# Nanobody recognition of a PIN domain-containing protein

The target is a PIN domain-containing protein from unclassified Actinomycetota.

Target sequence: MIFIDTNIFLRYFEREDELVYRKTERLFTEIVNGNVTGISTSLVIAEVIWVLKKFYSWDKEEICNNIELILKTPNIRFKERSILIEAINLYREKNINFIDAYNYFFMRANGIDEIYSFDRDFDELPDIKRLEP

Starting nanobody, numbered sequentially along the chain: QVQLVESGGGLVQAGGSLRLSCAASGRSFFLNTMAWFRQAPGKEREFVAAVYKNGGTNYADSVKGRFTISRDNAKNTVFLQMNSLKPEDTAVYYCAARFIYRKIFDESRFSYWGQGTQVTVSS

The two are predicted to dock like this:
Amino acid sequence: MIFIDTNIFLRYFEREDELVYRKTERLFTEIVNGNVTGISTSLVIAEVIWVLKKFYSWDKEEICNNIELILKTPNIRFKERSILIEAINLYREKNINFIDAYNYFFMRANGIDEIYSFDRDFDELPDIKRLEP
Amino acid sequence: QVQLVESGGGLVQAGGSLRLSCAASGRSFFLNTMAWFRQAPGKEREFVAAVYKNGGTNYADSVKGRFTISRDNAKNTVFLQMNSLKPEDTAVYYCAARFIYRKIFDESRFSYWGQGTQVTVSS
Repeated sequence: MIFIDTNIFLRYFEREDELVYRKTERLFTEIVNGNVTGISTSLVIAEVIWVLKKFYSWDKEEICNNIELILKTPNIRFKERSILIEAINLYREKNINFIDAYNYFFMRANGIDEIYSFDRDFDELPDIKRLEP
Repeated sequence: QVQLVESGGGLVQAGGSLRLSCAASGRSFFLNTMAWFRQAPGKEREFVAAVYKNGGTNYADSVKGRFTISRDNAKNTVFLQMNSLKPEDTAVYYCAARFIYRKIFDESRFSYWGQGTQVTVSS
């Protein structure tokens, strides 16, 4: 089992160097075929989303469709796959950043219903209460 | 390795119709975008239409309302129904595919290409 870092996903999504792109394409083919088992984290996914949006100017639909594909890829493991899938769906549907969507579903998954935050976006999410210190 | 094979080209009179097909074979996992491009004699290859795995579509302005792209995800096959054909639609039509979902259709952003099929529209 091999860890997949942020830049592997980014080079697959943005073909700035054809040789590097072909290497990432080959790696993902080997993963799908079951020859390699990958693992990655919610932090890597959040970083990929941020870079695609801020540095490469991808729109939200493009980000969400491709990240969803990665999250549903056989043989790439994520400890928090369900939270990430729900967060992508919320990020797609509402004017909320991905990190806040992830935190919301992390709270839901752990029975946490109160949050200290100055971000009023949480006021529009069901079943939680935003507190200010 | 992904292989794309086009079929359905030919000669047709102006106002007529043709239906192009493109079948993907081999390791076609992650083919999110399938598309048609065309290249007329002496011109650069240009985008015609794209269809995503989720069924969404995009069309070049020159073909909107006349051409319809569709796909069969189970067979990894894309179709281009071309109606109300004009002499300016005469070109080699290329099937193209890539793994990612993007709304940018430069030919350099597609990884896999068929060998093309000739469409000739006579006046």

All structures and effects described here come from a structural model, and however plausible, they are predictions that no experiment has checked.

## Trial 1: F110W

The first replacement enlarges Phe110, a residue in the binder's CDR3 loop that only grazes the target's Arg15. The variant is predicted to bind much more weakly than its parent, the starting design, and is set aside. The model cannot place it reliably on the target. So light a contact does not explain the loss, but the larger ring may disturb the shape of the loop.

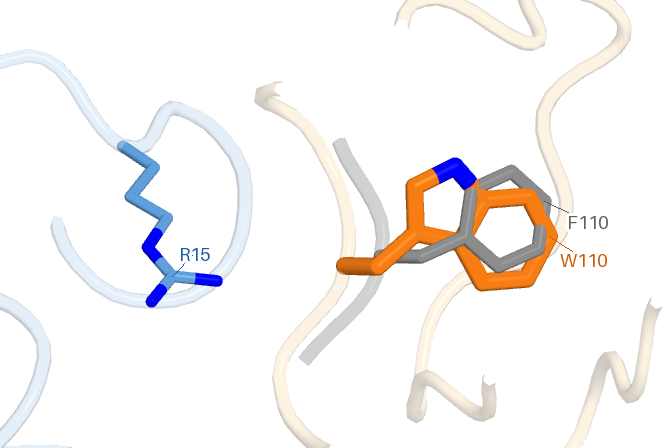
F110W near the target's Arg15, with the old side chain in gray, the new one in orange and target residues in blue. Only one of the repeated predictions is pictured each time, with dashes for its possible hydrogen bonds; the description keeps to bonds found in a majority of the models.

## Trial 2: Y101Q and F110Y

Both replacements fall in CDR3. Tyr101 hydrogen-bonds to the target's Glu61, lies against Glu61, Glu62 and Asn65, and uses its backbone to bond to Asn66. Phe110 has its slight contact with the target's Arg15.

This pair is expected to be a weaker binder, and the parent stays. No dependable binding arrangement emerges. Glutamine can form hydrogen bonds but lacks tyrosine's broad face, a plausible cost, though the hydroxyl added at position 110 may also matter.

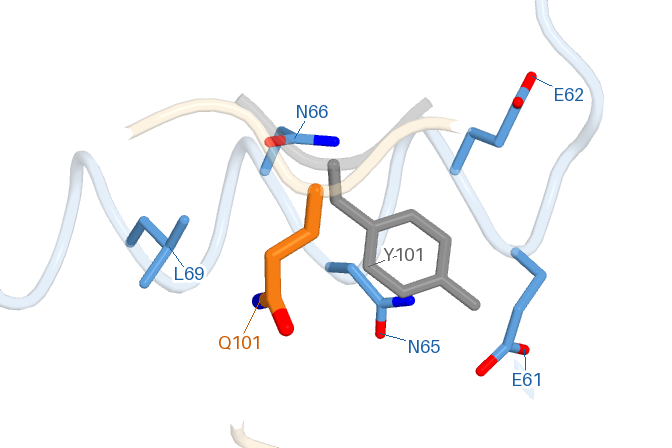
Y101Q beside the target's Glu61, Glu62, Asn65 and Asn66.

## Trial 3: K53A and F99R

Lys53, in CDR2, has no lasting contact with the target. Phe99, in CDR3, rests against the target's Tyr12 and Glu25. With both replaced, the design is predicted to bind more tightly and becomes the parent.

Arg99 forms a salt bridge with the target's Glu25 and hydrogen-bonds to Tyr12, Thr29 and the Glu25 backbone, while Ala53 just brushes Leu69. The binder also shifts. Its Arg27 leaves the target's Thr29 for the backbone of Asn33, Ser28 and Phe30 gain contact with the target's Val32 and Pro74 respectively, and Ser111 loses a hydrogen bond to the target's Arg15. A positively charged hydrogen-bond donor seems better suited than a phenyl ring to this acidic, hydroxyl-rich patch, although the two replacements cannot be credited separately.

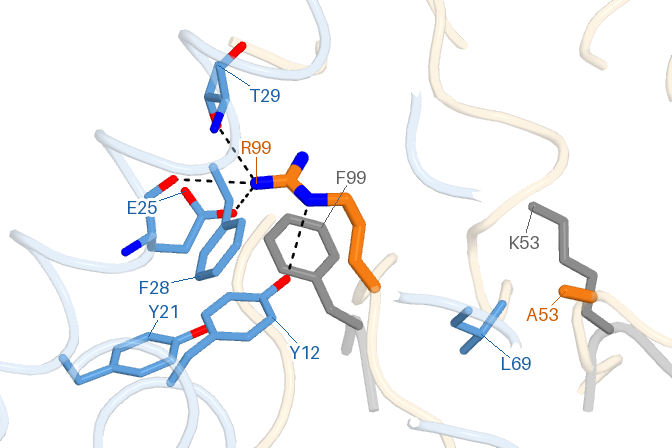
F99R and K53A, with the target's Tyr12, Glu25, Thr29 and Leu69.

## Trial 4: F30I and R102F

Phe30, in CDR1, touches the target's Pro74. Arg102, in CDR3, forms salt bridges with the target's Glu14 and Glu62 and lies along Trp58 and Glu62. The prediction is for much weaker binding, so neither replacement is kept.

The position of the variant on the target is uncertain. Phenylalanine could in principle lie against tryptophan, but it offers no charge to the glutamates. That is a likely cause, with the share of F30I unknown.

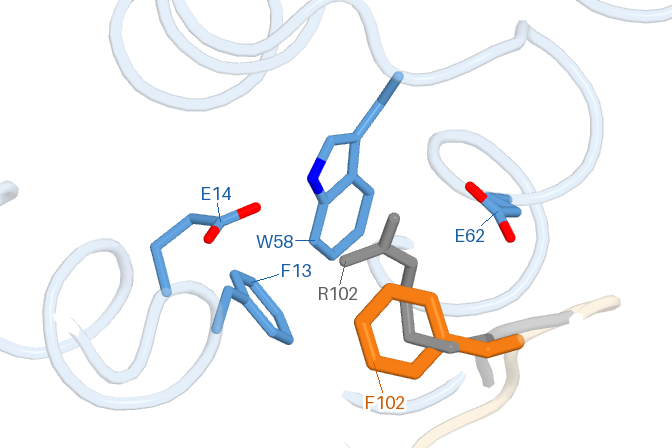
R102F among the target's Glu14, Trp58 and Glu62.

## Trial 5: Y101S

Here the only replacement is at Tyr101, whose side chain covers the target's Glu61, Glu62 and Asn65 and hydrogen-bonds to Glu61. The serine variant is expected to be a far weaker binder and is dropped.

The model finds no convincing complex. Serine retains a hydroxyl but holds it close to the backbone, which suggests that the site needs tyrosine's reach and ring surface.

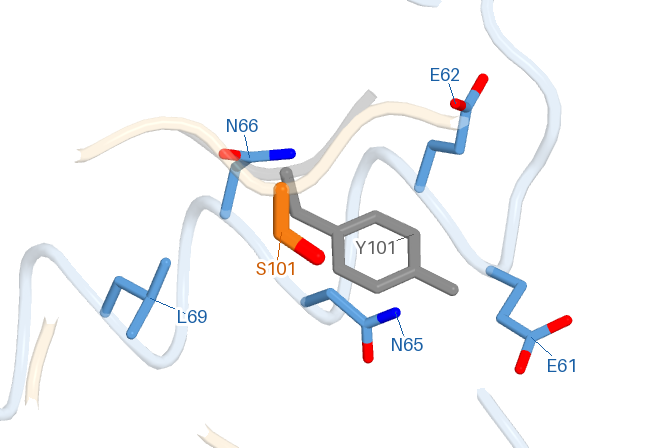
Y101S facing the target's Glu61, Glu62, Asn65 and Asn66.

## Trial 6: S111D

Ser111, in CDR3, hydrogen-bonds to the target's Tyr21. With aspartate in its place, the nanobody is expected to be a stronger binder, and it takes over as parent.

Asp111 keeps that bond, settles against the Tyr21 ring and adds a salt bridge to the target's Arg15. The binder's Tyr101 also gains a hydrogen bond to the target's Asn65. The new carboxylate lies near the like charge of the target's Glu25, but pairing with arginine appears to outweigh the repulsion.

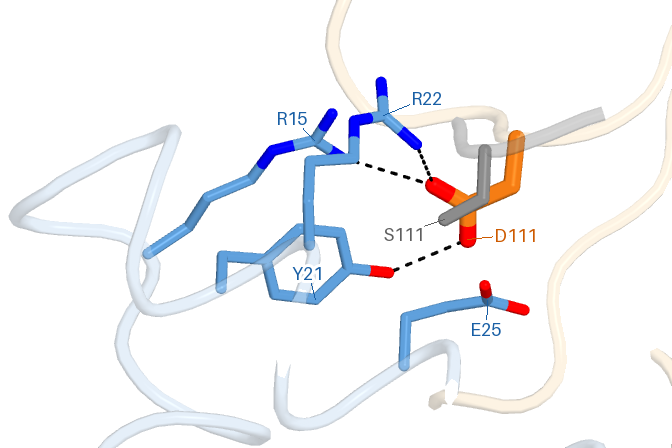
S111D with the target's Arg15, Tyr21, Arg22 and Glu25.

## Trial 7: L31V

Leu31, in CDR1, leans on the target's Lys72. Shortened to valine, it gives a design predicted to bind more weakly, and leucine is retained.

Val31 makes no persistent contact. The binder's Phe30 and Asn32 now touch the target's Leu69, but Phe30 leaves Pro74, and hydrogen bonds from the binder's Tyr101 and Tyr112 to the target's Asn65 and Thr29 disappear. Valine is probably too short to span the gap, letting the binder settle differently.

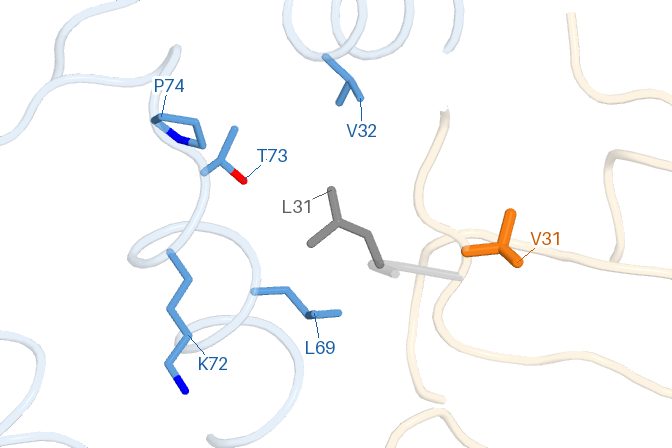
L31V near the target's Leu69, Lys72, Thr73 and Pro74.

## Trial 8: D111E

This replacement adds one methylene to Asp111, which pairs with the target's Arg15, bonds to and rests on Tyr21, and sits close to Glu25. Binding is predicted to be much weaker, and the parent is unchanged.

Glu111 preserves the salt bridge and the hydrogen bond but no longer lies against Tyr21. Meanwhile the binder's Arg99 loses its hydrogen bonds to the target's Tyr12 and the Glu25 backbone. The longer chain may reach its partners only by displacing the neighboring network, so charge alone seems insufficient.

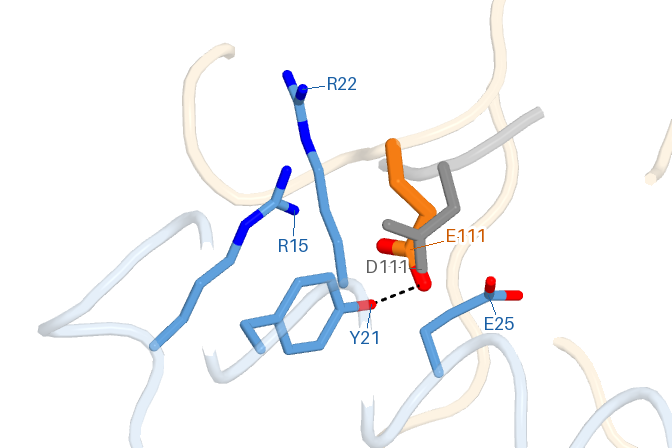
D111E among the target's Arg15, Tyr21, Arg22 and Glu25.

## Trial 9: S28G

Ser28, in CDR1, sits against the target's Val32. Removing its side chain yields what is expected to be a stronger binder, which becomes the parent.

Gly28 only skims Val32, so the contacts do not account for the gain. Glycine may allow a more comfortable backbone conformation, or spare a hydroxyl from lying against a nonpolar surface.

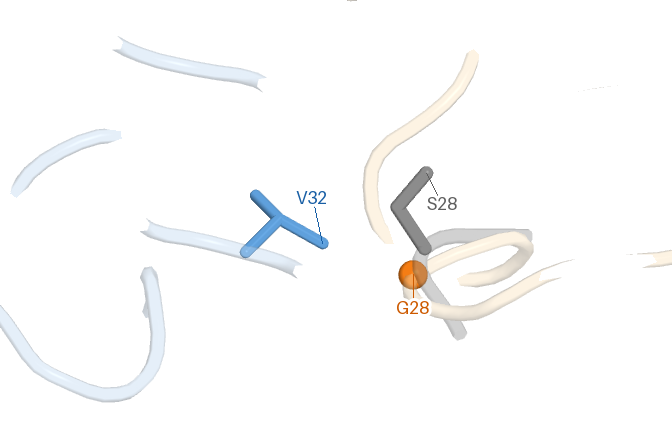
S28G next to the target's Val32.

## Trial 10: N32L and Y52F

Neither Asn32 in CDR1 nor Tyr52 in CDR2 is in regular contact with the target, and both receive less polar side chains. The variant is predicted to bind more tightly, and both replacements are carried forward.

The new residues also stay clear of the target. Elsewhere, the binder's Phe30 and Tyr112 stop resting on the target's Pro74 and Glu25, and its Lys103 loses a salt bridge to the target's Asp59. None of this explains the gain. Better support of the loops from within the nanobody is possible, from either replacement or both.

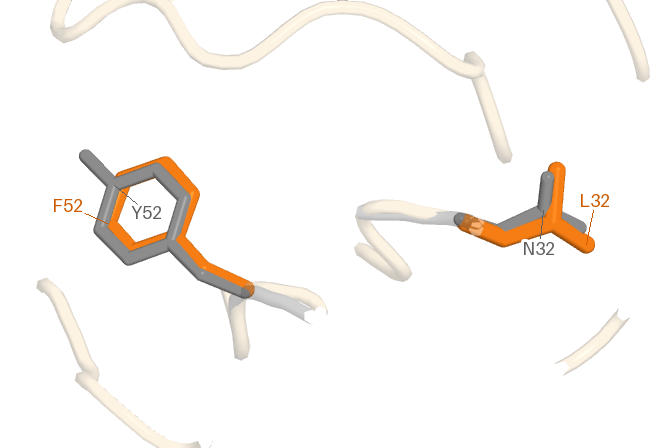
N32L and Y52F, with no target residue close enough to be drawn.

## Trial 11: R99S and I100N

In CDR3, Arg99 ties together the target's Tyr12, Glu25 and Thr29, while Ile100 nestles against Tyr12 and Tyr21. The double replacement is expected to be a much weaker binder and is discarded.

No trustworthy placement is found. Serine has neither the length nor the charge of arginine, and asparagine puts a polar amide where a hydrocarbon met aromatic rings. Either change could be responsible.

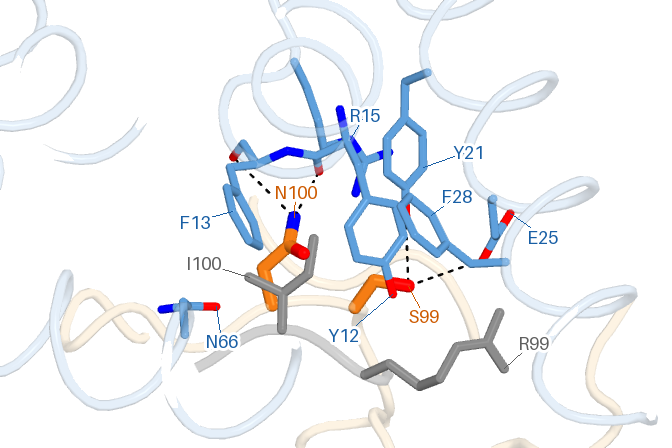
R99S and I100N near the target's Tyr12, Phe13, Tyr21 and Glu25.

## Trial 12: L31F and Y101F

Leu31 now touches the target's Lys72 and Thr73, and Tyr101 still hydrogen-bonds to the target's Glu61 while covering Glu61, Glu62 and Asn65. With phenylalanine at both positions, the design is predicted to bind far more weakly, so the parent stands.

Phe31 contacts the target's Leu69 and Lys72. Phe101 retains the ring contacts and the backbone bond to the target's Asn66 but cannot hydrogen-bond to Glu61. The missing hydroxyl and the added bulk in CDR1 are both candidate causes.

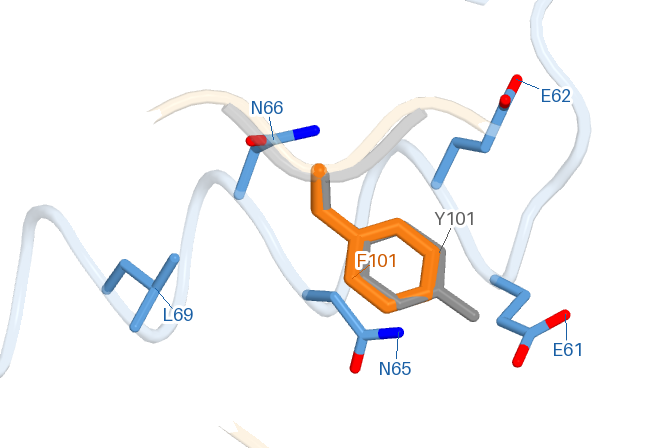
Y101F beside the target's Glu61, Glu62, Asn65 and Asn66.

## Trial 13: Y101S and D111L

Tyr101 holds the target's Glu61, Glu62 and Asn65. Asp111, in the present parent, forms salt bridges with the target's Arg15 and Arg22 as well as bonding to Tyr21. A much weaker binder is expected from replacing the two, and the variant goes no further.

Ser101 keeps only the backbone bond to the target's Asn66. Leu111 lies against the target's Tyr21 and Glu25 without any polar bond. The binder's Arg99 loses hydrogen bonds to the target's Tyr12 and the Glu25 backbone, and its Lys103 loses a salt bridge to Glu61. Since Y101S was costly alone in an earlier parent, the effect of leucine remains unresolved.

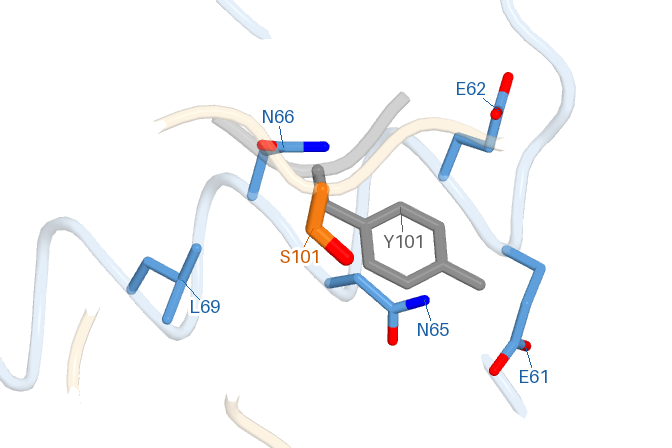
Y101S with the target's Glu61, Glu62, Asn65 and Asn66.

## Trial 14: Y101R and R102L

These neighbors both touch the target's Glu62, with Tyr101 also bonding to Glu61 and Arg102 reaching Glu14 and Trp58. The variant is predicted to bind much more weakly and is not adopted.

The model does not settle on a bound arrangement. In effect the positive charge moves one residue along and the ring is lost, suggesting that this acidic surface needs particular groups in particular places.

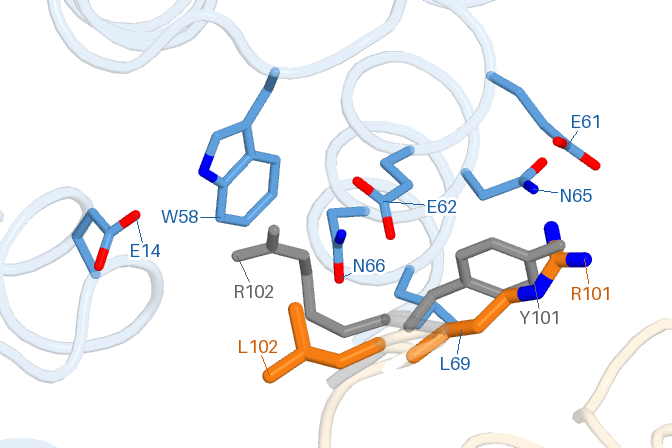
Y101R and R102L, laid onto the parent's pose, with the target's Glu14, Trp58, Glu61 and Glu62.

## Trial 15: N54L and D111Q

Asn54, in CDR2, makes glancing contact with the target's Asn65, while Asp111 engages the target's Arg15, Arg22 and Tyr21. The result is expected to be a far weaker binder, leaving the parent in place.

Leu54 spreads across the target's Asn65, Glu68, Leu69 and Lys72. Gln111 rests on the target's Glu25 but forms neither the salt bridges nor the Tyr21 bond, and the binder's Arg99 again loses hydrogen bonds to Tyr12 and the Glu25 backbone. The resemblance to the other aspartate replacements points toward position 111, though N54L is not tested alone.

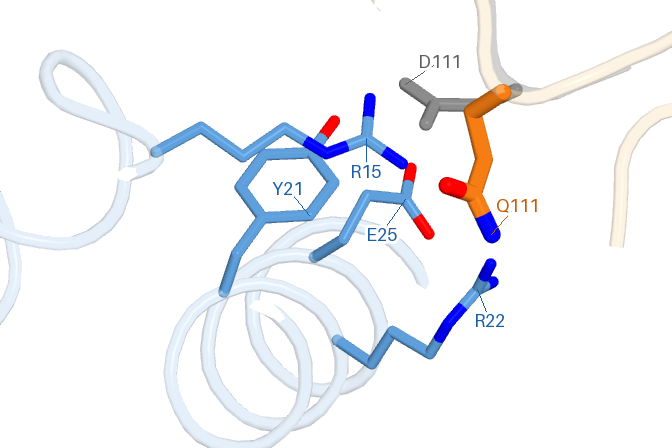
D111Q near the target's Arg15, Tyr21, Arg22 and Glu25.

## Trial 16: L31F

Leu31, which lies against the target's Lys72 and Thr73, is here replaced on its own. The variant is predicted to bind much more weakly, and leucine stays.

Phe31 keeps both contacts and adds the target's Pro74, yet the binder's Arg99 loses its hydrogen bond to the target's Glu25 backbone. The rigid ring may nudge the nanobody out of register. This replacement could by itself explain trial 12, so the value of the Tyr101 hydroxyl remains open.

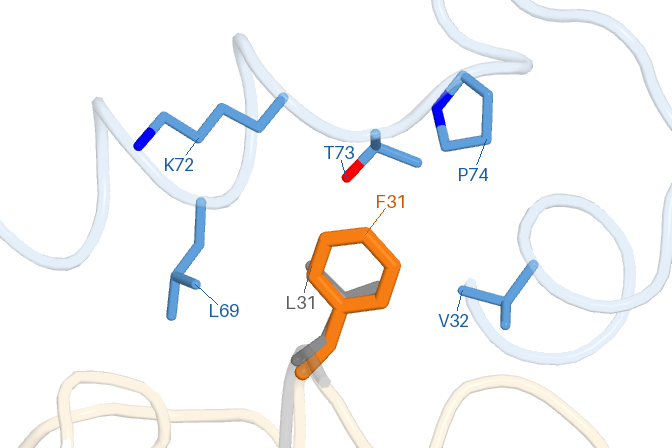
L31F with the target's Val32, Lys72, Thr73 and Pro74.

## The resulting design

The best design is the parent established in trial 10, carrying S28G, N32L, Y52F, K53A, F99R and S111D. It is predicted to bind much more tightly than the starting nanobody, and its interface is modelled with confidence.

Final sequence: QVQLVESGGGLVQAGGSLRLSCAASGRGFFLLTMAWFRQAPGKEREFVAAVFANGGTNYADSVKGRFTISRDNAKNTVFLQMNSLKPEDTAVYYCAARRIYRKIFDESRFDYWGQGTQVTVSS

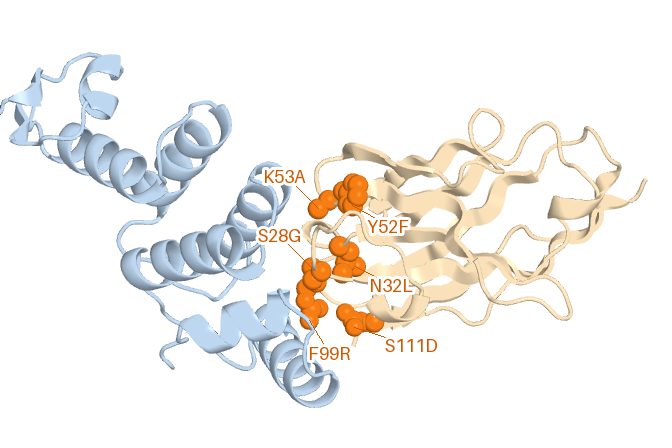
The whole final complex, with the target in pale blue, the binder in pale orange and side chains that differ from the start as orange spheres.

## What this target wants from a binder

The predictions favor an interface carried by CDR3, with charges matched locally. At binder position 99 they favor arginine, facing the target's Glu25, Tyr12 and Thr29, and at 111 a short acid, aspartate, facing Arg15, Arg22 and Tyr21. They also support keeping nonpolar Ile100 against the target's Tyr12 and Tyr21, Tyr101 across Glu61, Glu62 and Asn65, and Arg102 between Glu14 and Glu62, although positions 100 and 102 are varied only in combination. The binder's Lys103 and Tyr112, never varied, add polar links to the target's Glu61 and to its Glu25 and Thr29, respectively.

In CDR1, the model prefers glycine at 28 and a medium-sized leucine at 31, against the target's Lys72 and Thr73. Away from direct contact, it favors the pair Leu32 and Phe52.

The predictions argue against removing the ring at binder position 101, enlarging Phe110 to tryptophan, making Leu31 smaller or bulkier, and lengthening or neutralizing Asp111. Extra contact is no guarantee of tighter predicted binding, particularly when it comes at the expense of the hydrogen bonds made by the binder's Arg99.